Client: What is the target?

Consultant: A LysR family transcriptional regulator from Lactobacillus, possibly just one domain of it. The site spans several helices and the strand and loops near its C-terminus.

Client: The target sequence is: MDLKPKRMITMEINKLKTFVELASTLSFSETAANLFINQSSVSKQIKSLERELNCELFIRSNRQVRMTEYAKILFPAAQKIIKLNDQALSDLRNCIQDRYDKIIIGVLPIFWNYSFFDQISSFKR

The starting minibinder, 93 residues long, is: SLSPEQEEFFRSRGMEVYEATVSEFREFLESLPNEEIARRKFSDLSGEEQNRLIFNFLKWNEARRLGVPASSFPSASPAMISKFRYHIKRVNQ

Modelled complex:
């Protein structure tokens, strides 16, 4: 096995976001739909991240997607990195216009059968 | 907080209300890997794209406010997205 010097490992924020979404859905097609990118872009971003980290994050077998142990290690850290990135951008944006303009979203209660909606504490009921 | 007229509008339609800010919605759009979706007019999106955007925004924003990962909430199935019904209104201050 030839070992070559590698450049410094980097993790682009968009690739981490794609990784976290795929880890949550375990579906390339759902991930693509949720992120508004095509499925080939999801695959390319994941492969690129795997190359940068020199490890596999997902295994595809029998039309199933599963996380590797490496992905399970990365997942909580990726979530924290994304949160800090988003918070930093939010802090900067709060010095700009539109900070207090409101958006009001009404949702029909028919969706209370989905566990997510039962957990939203910010709904006025 | 909602005006009495806004409360009646949603109540008369049987809706539960989620309050957010333009800044929060823009943060969500900017968090997506597809920069072009953030630039497109909302009205130019398909109904399914509109539904997915609003549903995922609610998930993302509530997770952020609670200080938990968005992945703590289940992903929306295509069937749920296609049936999702909402009404959205921007209120300037």
């Amino acid at each position: 096995m030839d070992l070559k010097p590698k450049r410094m490992i980097t993790m682009e924020i968009n690739k981490l976001k794609t990784f976290v979404e795929l880890a949550s859905t375990l579906s390339f097609s759902e991930t693509a739909a949720n992120l508004f990118i095509n499925q080939s872009s999801v695959s390319k971003q994941i492969k690129s991240l795997e190359r940068e980290l020199n490890c596999e994050l997902f295994i595809r077998s029998n039309r199933q997607v599963r996380m590797t142990e490496y992905a399970k290690i990365l997942f909580p850290a990726a979530q924290k990195i994304i949160k800090l990135n988003d918070q930093a951008l939010s802090d900067l944006r709060n010095c700009i216009q539109d900070r207090y303009d409101k958006i009001i979203i009404g949702v029909l209660p028919i969706f209370w059968n989905y566990s997510f909606f039962d957990q939203i504490s910010s709904f006025k009921r | 907080s909602l005006s009495p007229e806004q409360e009646e509008f949603f109540r008369s339609r049987g809706m539960e209300v989620y309050e957010a800010t333009v800044s929060e919605f823009r943060e969500f759009l900017e968090s997506l890997p597809n920069e072009e979706i953030a630039r497109r007019k909302f009205s130019d999106l398909s109904g399914e794209e509109q539904n997915r955007l609003i549903f995922n925004f609610l998930k993302w924003n509530e997770a952020r406010r609670l200080g938990v990962p968005a992945s703590s909430f289940p992903s929306a199935s295509p069937a749920m997205i296609s049936k999702f019904r909402y009404h959205i209104k921007r209120v300037n201050q």

How are the substitutions judged?

Consultant: Structures and outcomes are all computed rather than measured, with each change in binding reflecting how a structure prediction model rates that variant's interface. Each step is compared with the parent, the best design so far. The starting binder has no reliable placement on the target.

Client: What does E16Y+E27R+H87V do to binding strength?

Consultant: Predicted strength is essentially unaffected, so the parent stays. These substitutions touch both binder strands and its second helix, but neither version docks convincingly, leaving no contacts to compare.

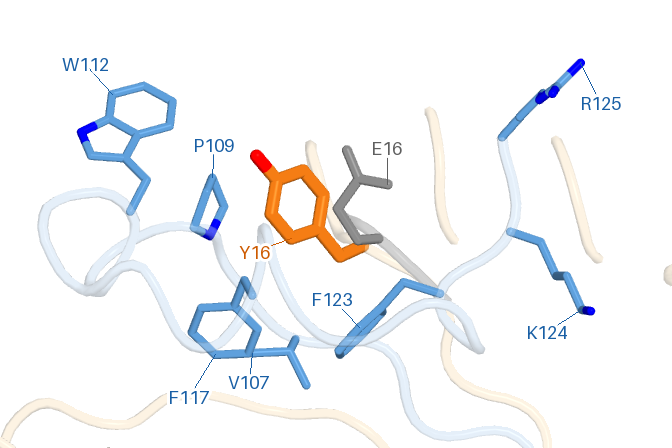
E16Y near target Val107, Pro109, Phe123 and Arg125, with the old side chain gray, the new one orange and target residues blue. These views use one predicted model apiece and draw its polar contacts as dashes; a bond that most other predictions lack is treated as absent in the text.

Client: Is V22D tolerated without loss of predicted affinity?

Consultant: Yes, predicted affinity even improves, and this becomes the parent. The binder now has a defined pose. Asp22, in its second helix, lies against target Asp101 and Ile103 and forms a backbone hydrogen bond with Asp101. Valine has the same backbone groups, and two aspartates should repel, so these contacts don't fully explain the gain.

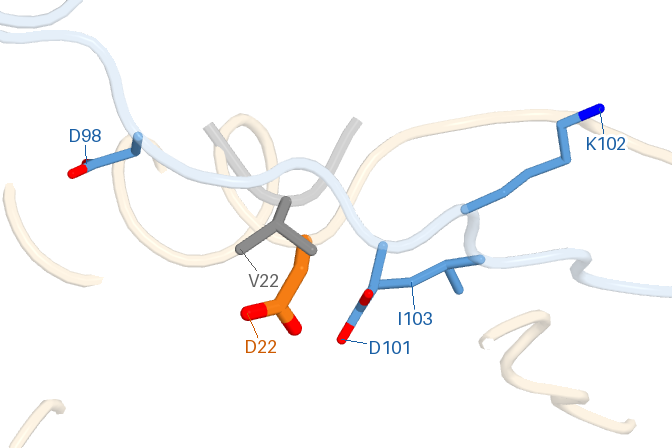
V22D with target Asp98, Asp101, Lys102 and Ile103.

Client: Is F84V harmful or helpful?

Consultant: Neither, by the prediction, and the parent stands. Binder Phe84, in a loop, rests on target Val107, Phe111 and Trp112. The smaller valine makes no lasting contact, and binder Arg85 also leaves Phe111, so that hydrophobic packing seems dispensable here.

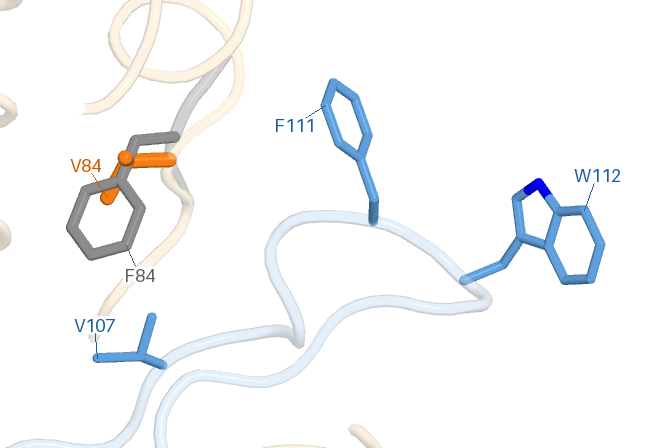
F84V with target Val107, Phe111 and Trp112.

Client: How does N92Q affect binding?

Consultant: Modelled binding stays about level, so it isn't adopted. In the binder's tail, Asn92 only grazes target Asp101, while the longer glutamine settles against it. Possibly offsetting that, binder Glu16 stops packing with target Arg125, and binder Glu62 loses a hydrogen bond to target Ser122's backbone.

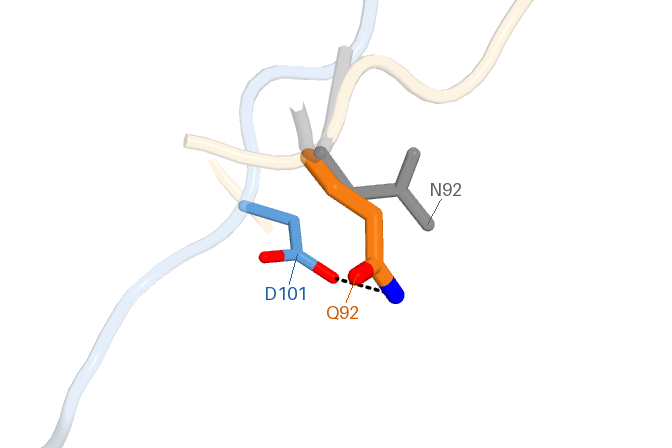
N92Q with target Asp101.

Client: Does predicted affinity hold with E16A+E27D+F55D?

Consultant: No, it falls sharply, and the pose becomes uncertain. In the parent, strand residue Glu16 pairs its backbone with target Val107 and forms a salt bridge with Arg125. On the binder's helices, Glu27 hydrogen-bonds to target Ser90, and Phe55 rests on target Phe117. Shortening both glutamates and putting a charge against an aromatic ring could each hurt.

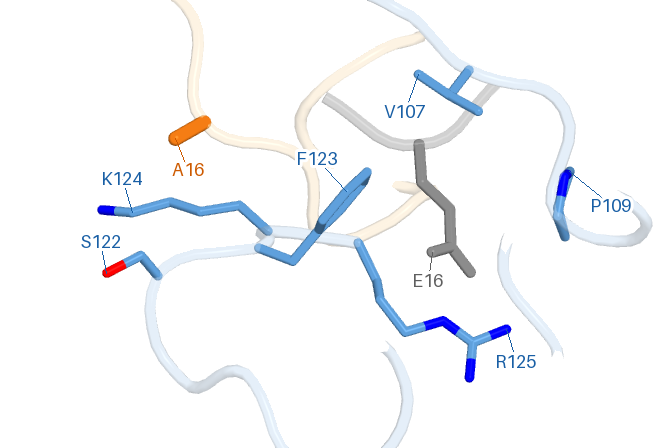
E16A, with the variant laid onto the earlier design's pose, near target Val107, Pro109, Phe123 and Arg125.

Client: Does L2F help or harm?

Consultant: Neither, going by the model, so leucine stays. Both side chains, in the binder's opening loop, lie on target Ile104. Either hydrophobic group seems adequate there.

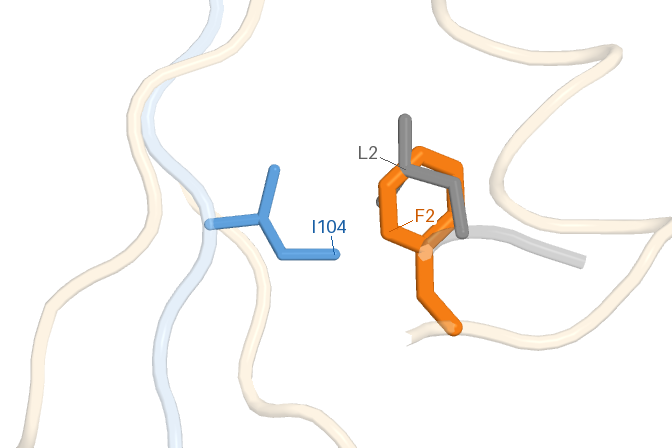
L2F with target Ile104.

Client: What is the impact of V17R+D22V+R85P?

Consultant: Predicted strength decreases, and no dependable pose remains. The parent's Val17 and Asp22 make backbone hydrogen bonds with target Lys124 and Asp101, respectively, and its Arg85 lies against target Leu108 and Phe111. Proline suits a strand poorly, but undoing the earlier gain at position 22 might be enough alone.

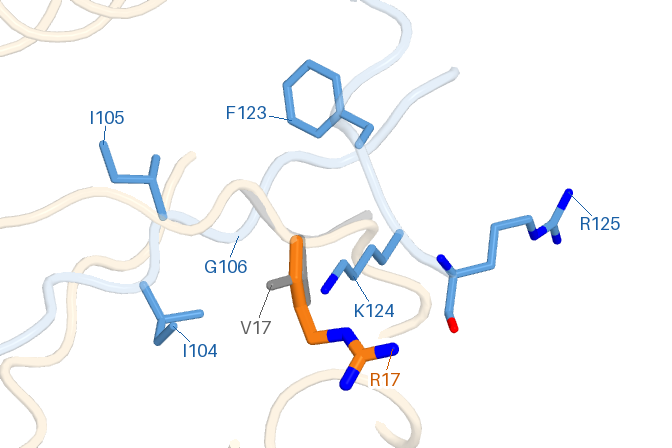
V17R with target Ile104, Ile105, Gly106, Phe123, Lys124 and Arg125.

Client: Is V17R+D22V+P69L tolerated?

Consultant: No, predicted affinity drops and the docking is again unclear. Binder Arg85 is intact this time, while loop residue Pro69, which touches target Gln79, is replaced. The shared substitutions are suspects, with Arg17 bringing positive charge toward target Lys124, but neither is isolated.

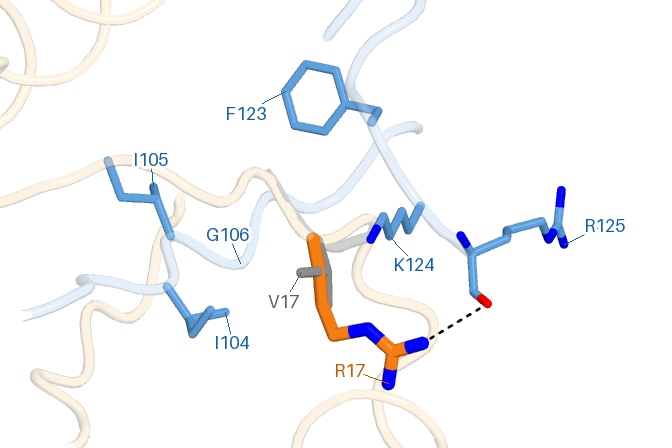
V17R near target Ile104 through Gly106 and Phe123 through Arg125.

Client: Is P69L alone harmful or helpful?

Consultant: Harmful, the prediction suggests, so the parent stays. Binder Pro69 sits against target Gln79, whereas the leucine variant has no settled pose. Leucine may give up proline's loop rigidity without offering that polar helix face anything in return.

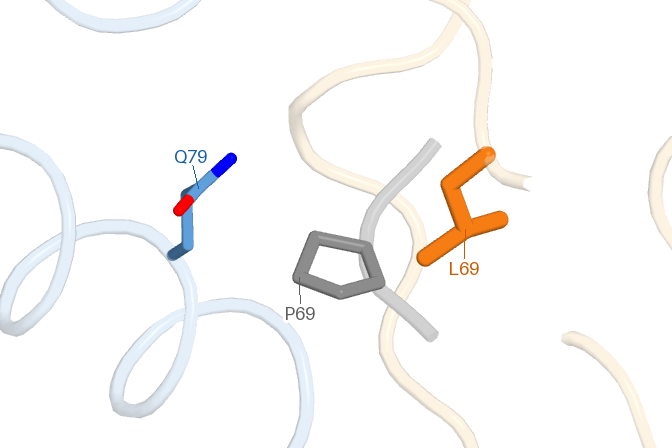
P69L, with the variant laid onto the earlier design's pose, beside target Gln79.

Client: What happens to binding with Y18K+E19H+L58F?

Consultant: Computed strength decreases greatly, and the placement becomes unreliable. In the binder's first strand, Tyr18 pairs with target Ile105's backbone and packs against Ser122 and Phe123, while Glu19 touches target Ile104. From the third helix, binder Leu58 meets target Ile105 and Trp112. Added charge or bulk may disrupt this largely hydrophobic cluster, though the substitutions can't be separated.

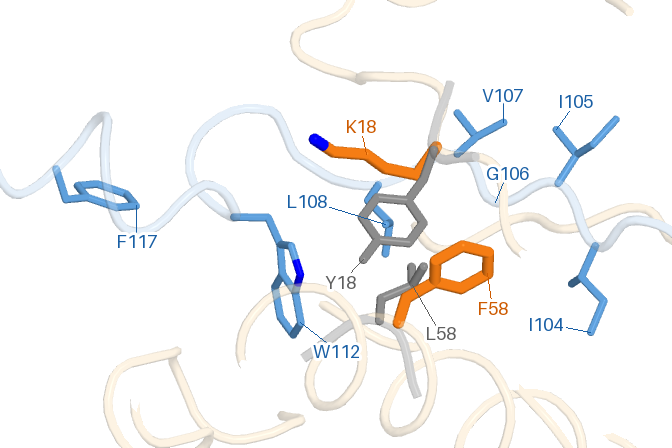
L58F and Y18K with target Ile104 through Leu108, Trp112 and Phe117.

Client: Can the binder take P69Y+K83E+H87N without losing predicted affinity?

Consultant: Yes, predicted affinity rises greatly, making this the parent. Where binder Pro69 reaches only target Gln79, tyrosine extends across Gln79, Lys80 and Lys83. Its ring and hydroxyl plausibly suit those long, polar-tipped side chains better than leucine does. Binder Glu83 only brushes target Phe111, which the lysine packs against, and Asn87 keeps histidine's backbone bond to target Gly106. Tyrosine adds the visible contacts, but the credit belongs to the set.

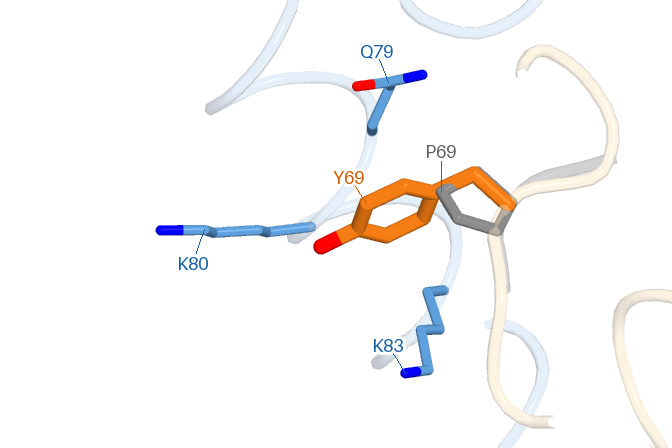
P69Y with target Gln79, Lys80 and Lys83.

Client: Is P74W a help or a hindrance?

Consultant: A hindrance in the model, so it is dropped. Both residues contact target Phe116 from a binder loop. With tryptophan, binder Asn34 gains target Ile37, but binder Phe55 and Phe84 both leave target Phe117. The bulky ring may disturb the surrounding aromatic packing.

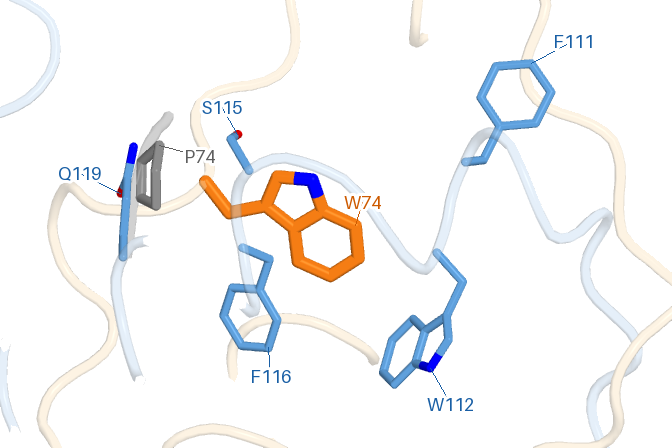
P74W with target Phe111, Trp112, Ser115, Phe116 and Gln119.

Client: How does E30S+R52D+Y69R change binding strength?

Consultant: Predicted strength plunges, with no trustworthy pose left. Binder Glu30 forms a salt bridge with target Arg93. Binder Arg52 forms one with the target's own Glu30, hydrogen-bonds to Asn34 and lies on Ala33 and Phe36. The set removes both charge pairs and swaps Tyr69 for a positive residue near target Lys80 and Lys83. Electrostatic mismatch is a likely cause, though individual shares are unknown.

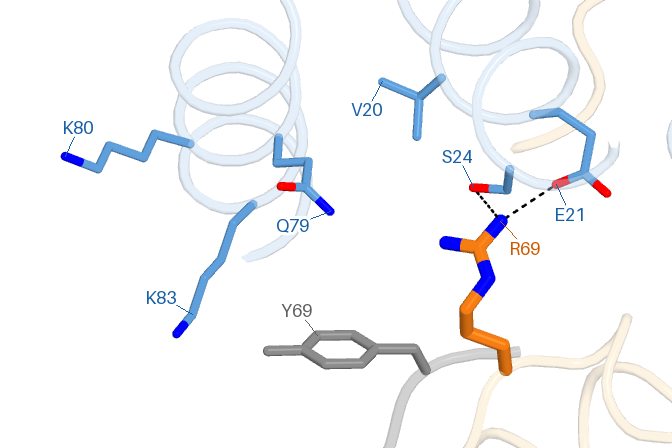
Y69R with target Glu21, Ser24, Gln79, Lys80 and Lys83.

Client: Is P33M tolerated?

Consultant: No, modelled affinity declines. Binder Pro33, in a loop, touches target Asn14 and Leu35, and methionine adds Lys17, Thr18 and Ile37. Elsewhere, binder Glu19 gains a salt bridge to target Lys102 and Arg85 a backbone bond to Leu108, while binder Glu16 and Met80 leave target Trp112 and Phe111. The contacts don't clearly explain the decline, but proline's stiffness may matter.

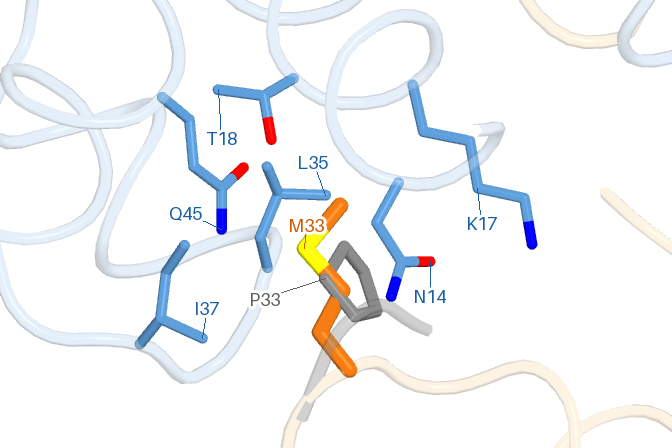
P33M with target Asn14, Lys17, Thr18, Leu35 and Ile37.

Client: Is E19R+E27L+E30D helpful or harmful?

Consultant: Very harmful, as predicted, and the docking is no longer clear. The parent's Glu19 pairs with target Lys124, Glu27 hydrogen-bonds to target Ser90, and Glu30 pairs with target Arg93. The set reverses one charge, removes another and shortens the reach of the third. These partners probably favor long acidic side chains, although no substitution is tested alone.

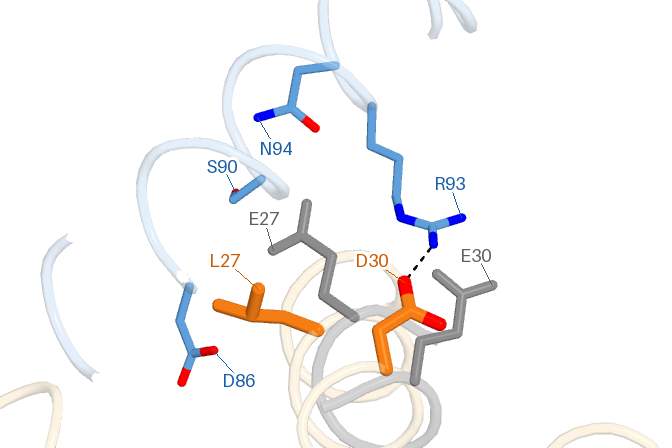
E27L and E30D with target Asp86, Ser90, Arg93 and Asn94.

Client: What effect does P78S have?

Consultant: Predicted binding strengthens, and this becomes the parent. In the binder's fourth helix, Pro78 merely rests against target Glu30. Serine hydrogen-bonds to it through both its hydroxyl and its backbone, offering donors that proline lacks. Binder Ala76 and Arg85 also gain hydrogen bonds from their backbones to target Asn34 and Leu108, respectively, while binder Met80 and Arg85 leave target Phe111.

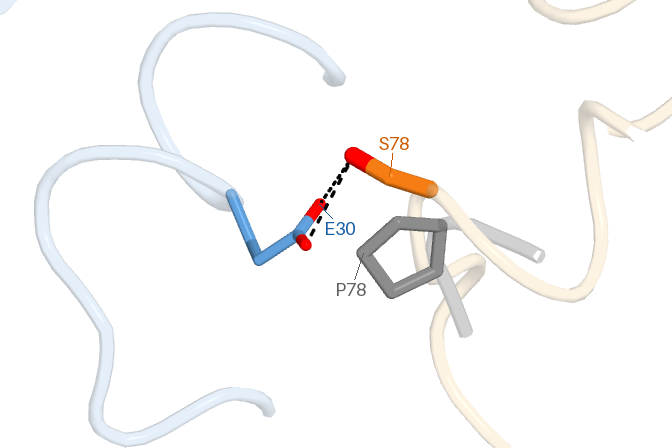
P78S with target Glu30.

Client: Is S78N tolerated without loss of predicted affinity?

Consultant: No, the predicted loss is large. Asparagine keeps the backbone bond to target Glu30, but its side chain only packs there. Binder Arg52 loses its salt bridge to that glutamate, and binder Val17 and Glu62 lose hydrogen bonds to the backbone of target Lys124 and Ser121. The spot seems to need a small, precisely placed donor.

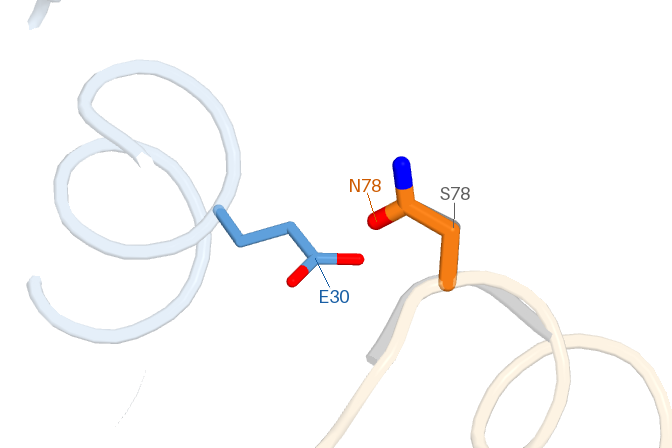
S78N with target Glu30.

Client: Does T21L harm or help?

Consultant: It does severe harm in the prediction, so threonine stays. Binder Thr21 lies on target Tyr100 at the end of the first strand, and with leucine the pose is unresolved. Threonine's compact, branched shape or its hydroxyl may support the turn into the next helix, but that contact alone can't establish why.

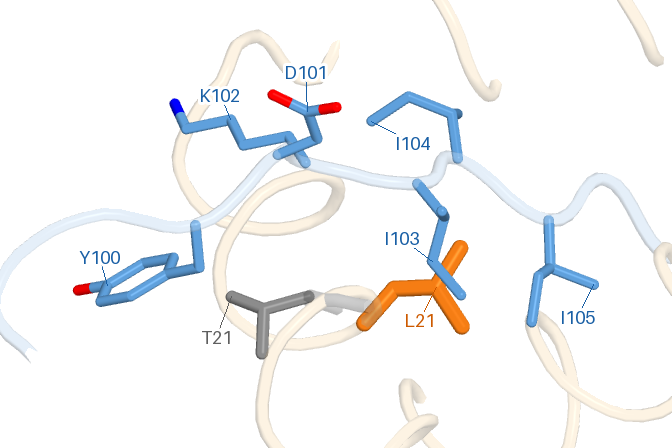
T21L, with the variant laid onto the earlier design's pose, near target Tyr100 through Ile105.

Client: What is the impact of Y69W?

Consultant: Expected binding strength decreases, so tyrosine stays. Tryptophan still covers target Gln79, Lys80 and Lys83, but binder Val17 and Glu62 lose hydrogen bonds to target Lys124 and Ser121, and binder Phe55 leaves target Phe117. The larger ring may shift the binder out of its fit.

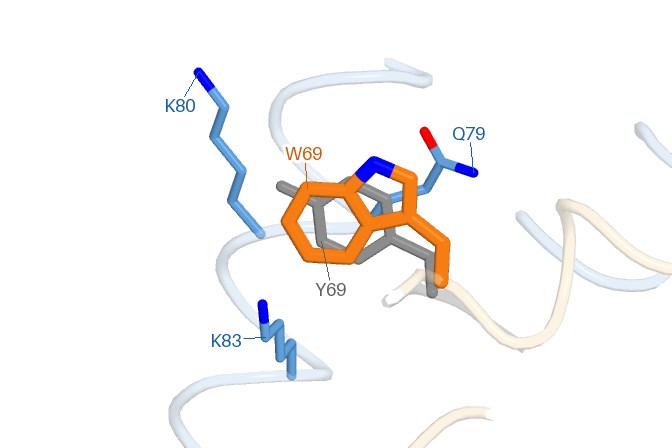
Y69W with target Gln79, Lys80 and Lys83.

Client: Which design comes out best overall?

Consultant: The one carrying V22D+P69Y+P78S+K83E+H87N. Its predicted binding is far better than the start's, and its interface is confidently modelled. Its sequence is: SLSPEQEEFFRSRGMEVYEATDSEFREFLESLPNEEIARRKFSDLSGEEQNRLIFNFLKWNEARRLGVYASSFPSASSAMISEFRYNIKRVNQ

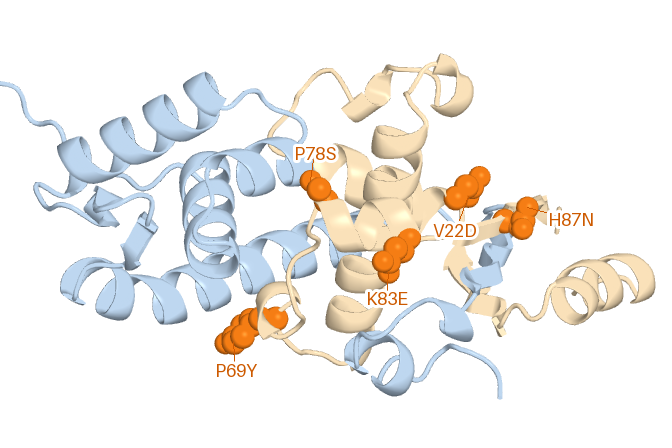
The whole final complex, with the target pale blue, the binder pale orange and side chains that differ from the start as orange spheres.

Client: So what does this target want from a binder?

Consultant: The predictions favor strands that pair with both edges of the target's strand. Binder Glu16, Tyr18, Ala20 and Asp22 bond to its backbone along one edge, and Arg85, Asn87, Lys89 and Val91 along the other. Around that pairing, they favor hydrophobic cover, with binder Tyr18 on target Ile120 and Phe123, Ile54, Phe57 and Leu58 on target Ile105, and Phe55 on target Phe116 and Phe117.

On the target's helices, they favor binder Glu27 and Glu30 facing Ser90 and Arg93, binder Arg52 and a small Ser78 meeting target Glu30, and binder Tyr69 across Gln79, Lys80 and Lys83. Support for the charged positions comes from contacts and combined substitutions, so it is less direct. Binder Thr21 and Asp22 are also preferred, despite the latter's like-charged neighbor, while positions 2, 84 and 92 show some latitude.

The predictions argue against disrupting the charge pairs, replacing the prolines at binder positions 33 and 74 with bulkier residues, or using leucine at 21, leucine or tryptophan at 69, or asparagine at 78. Extra local contacts alone bring no dependable predicted gain, and the fit across the whole interface seems to count for more.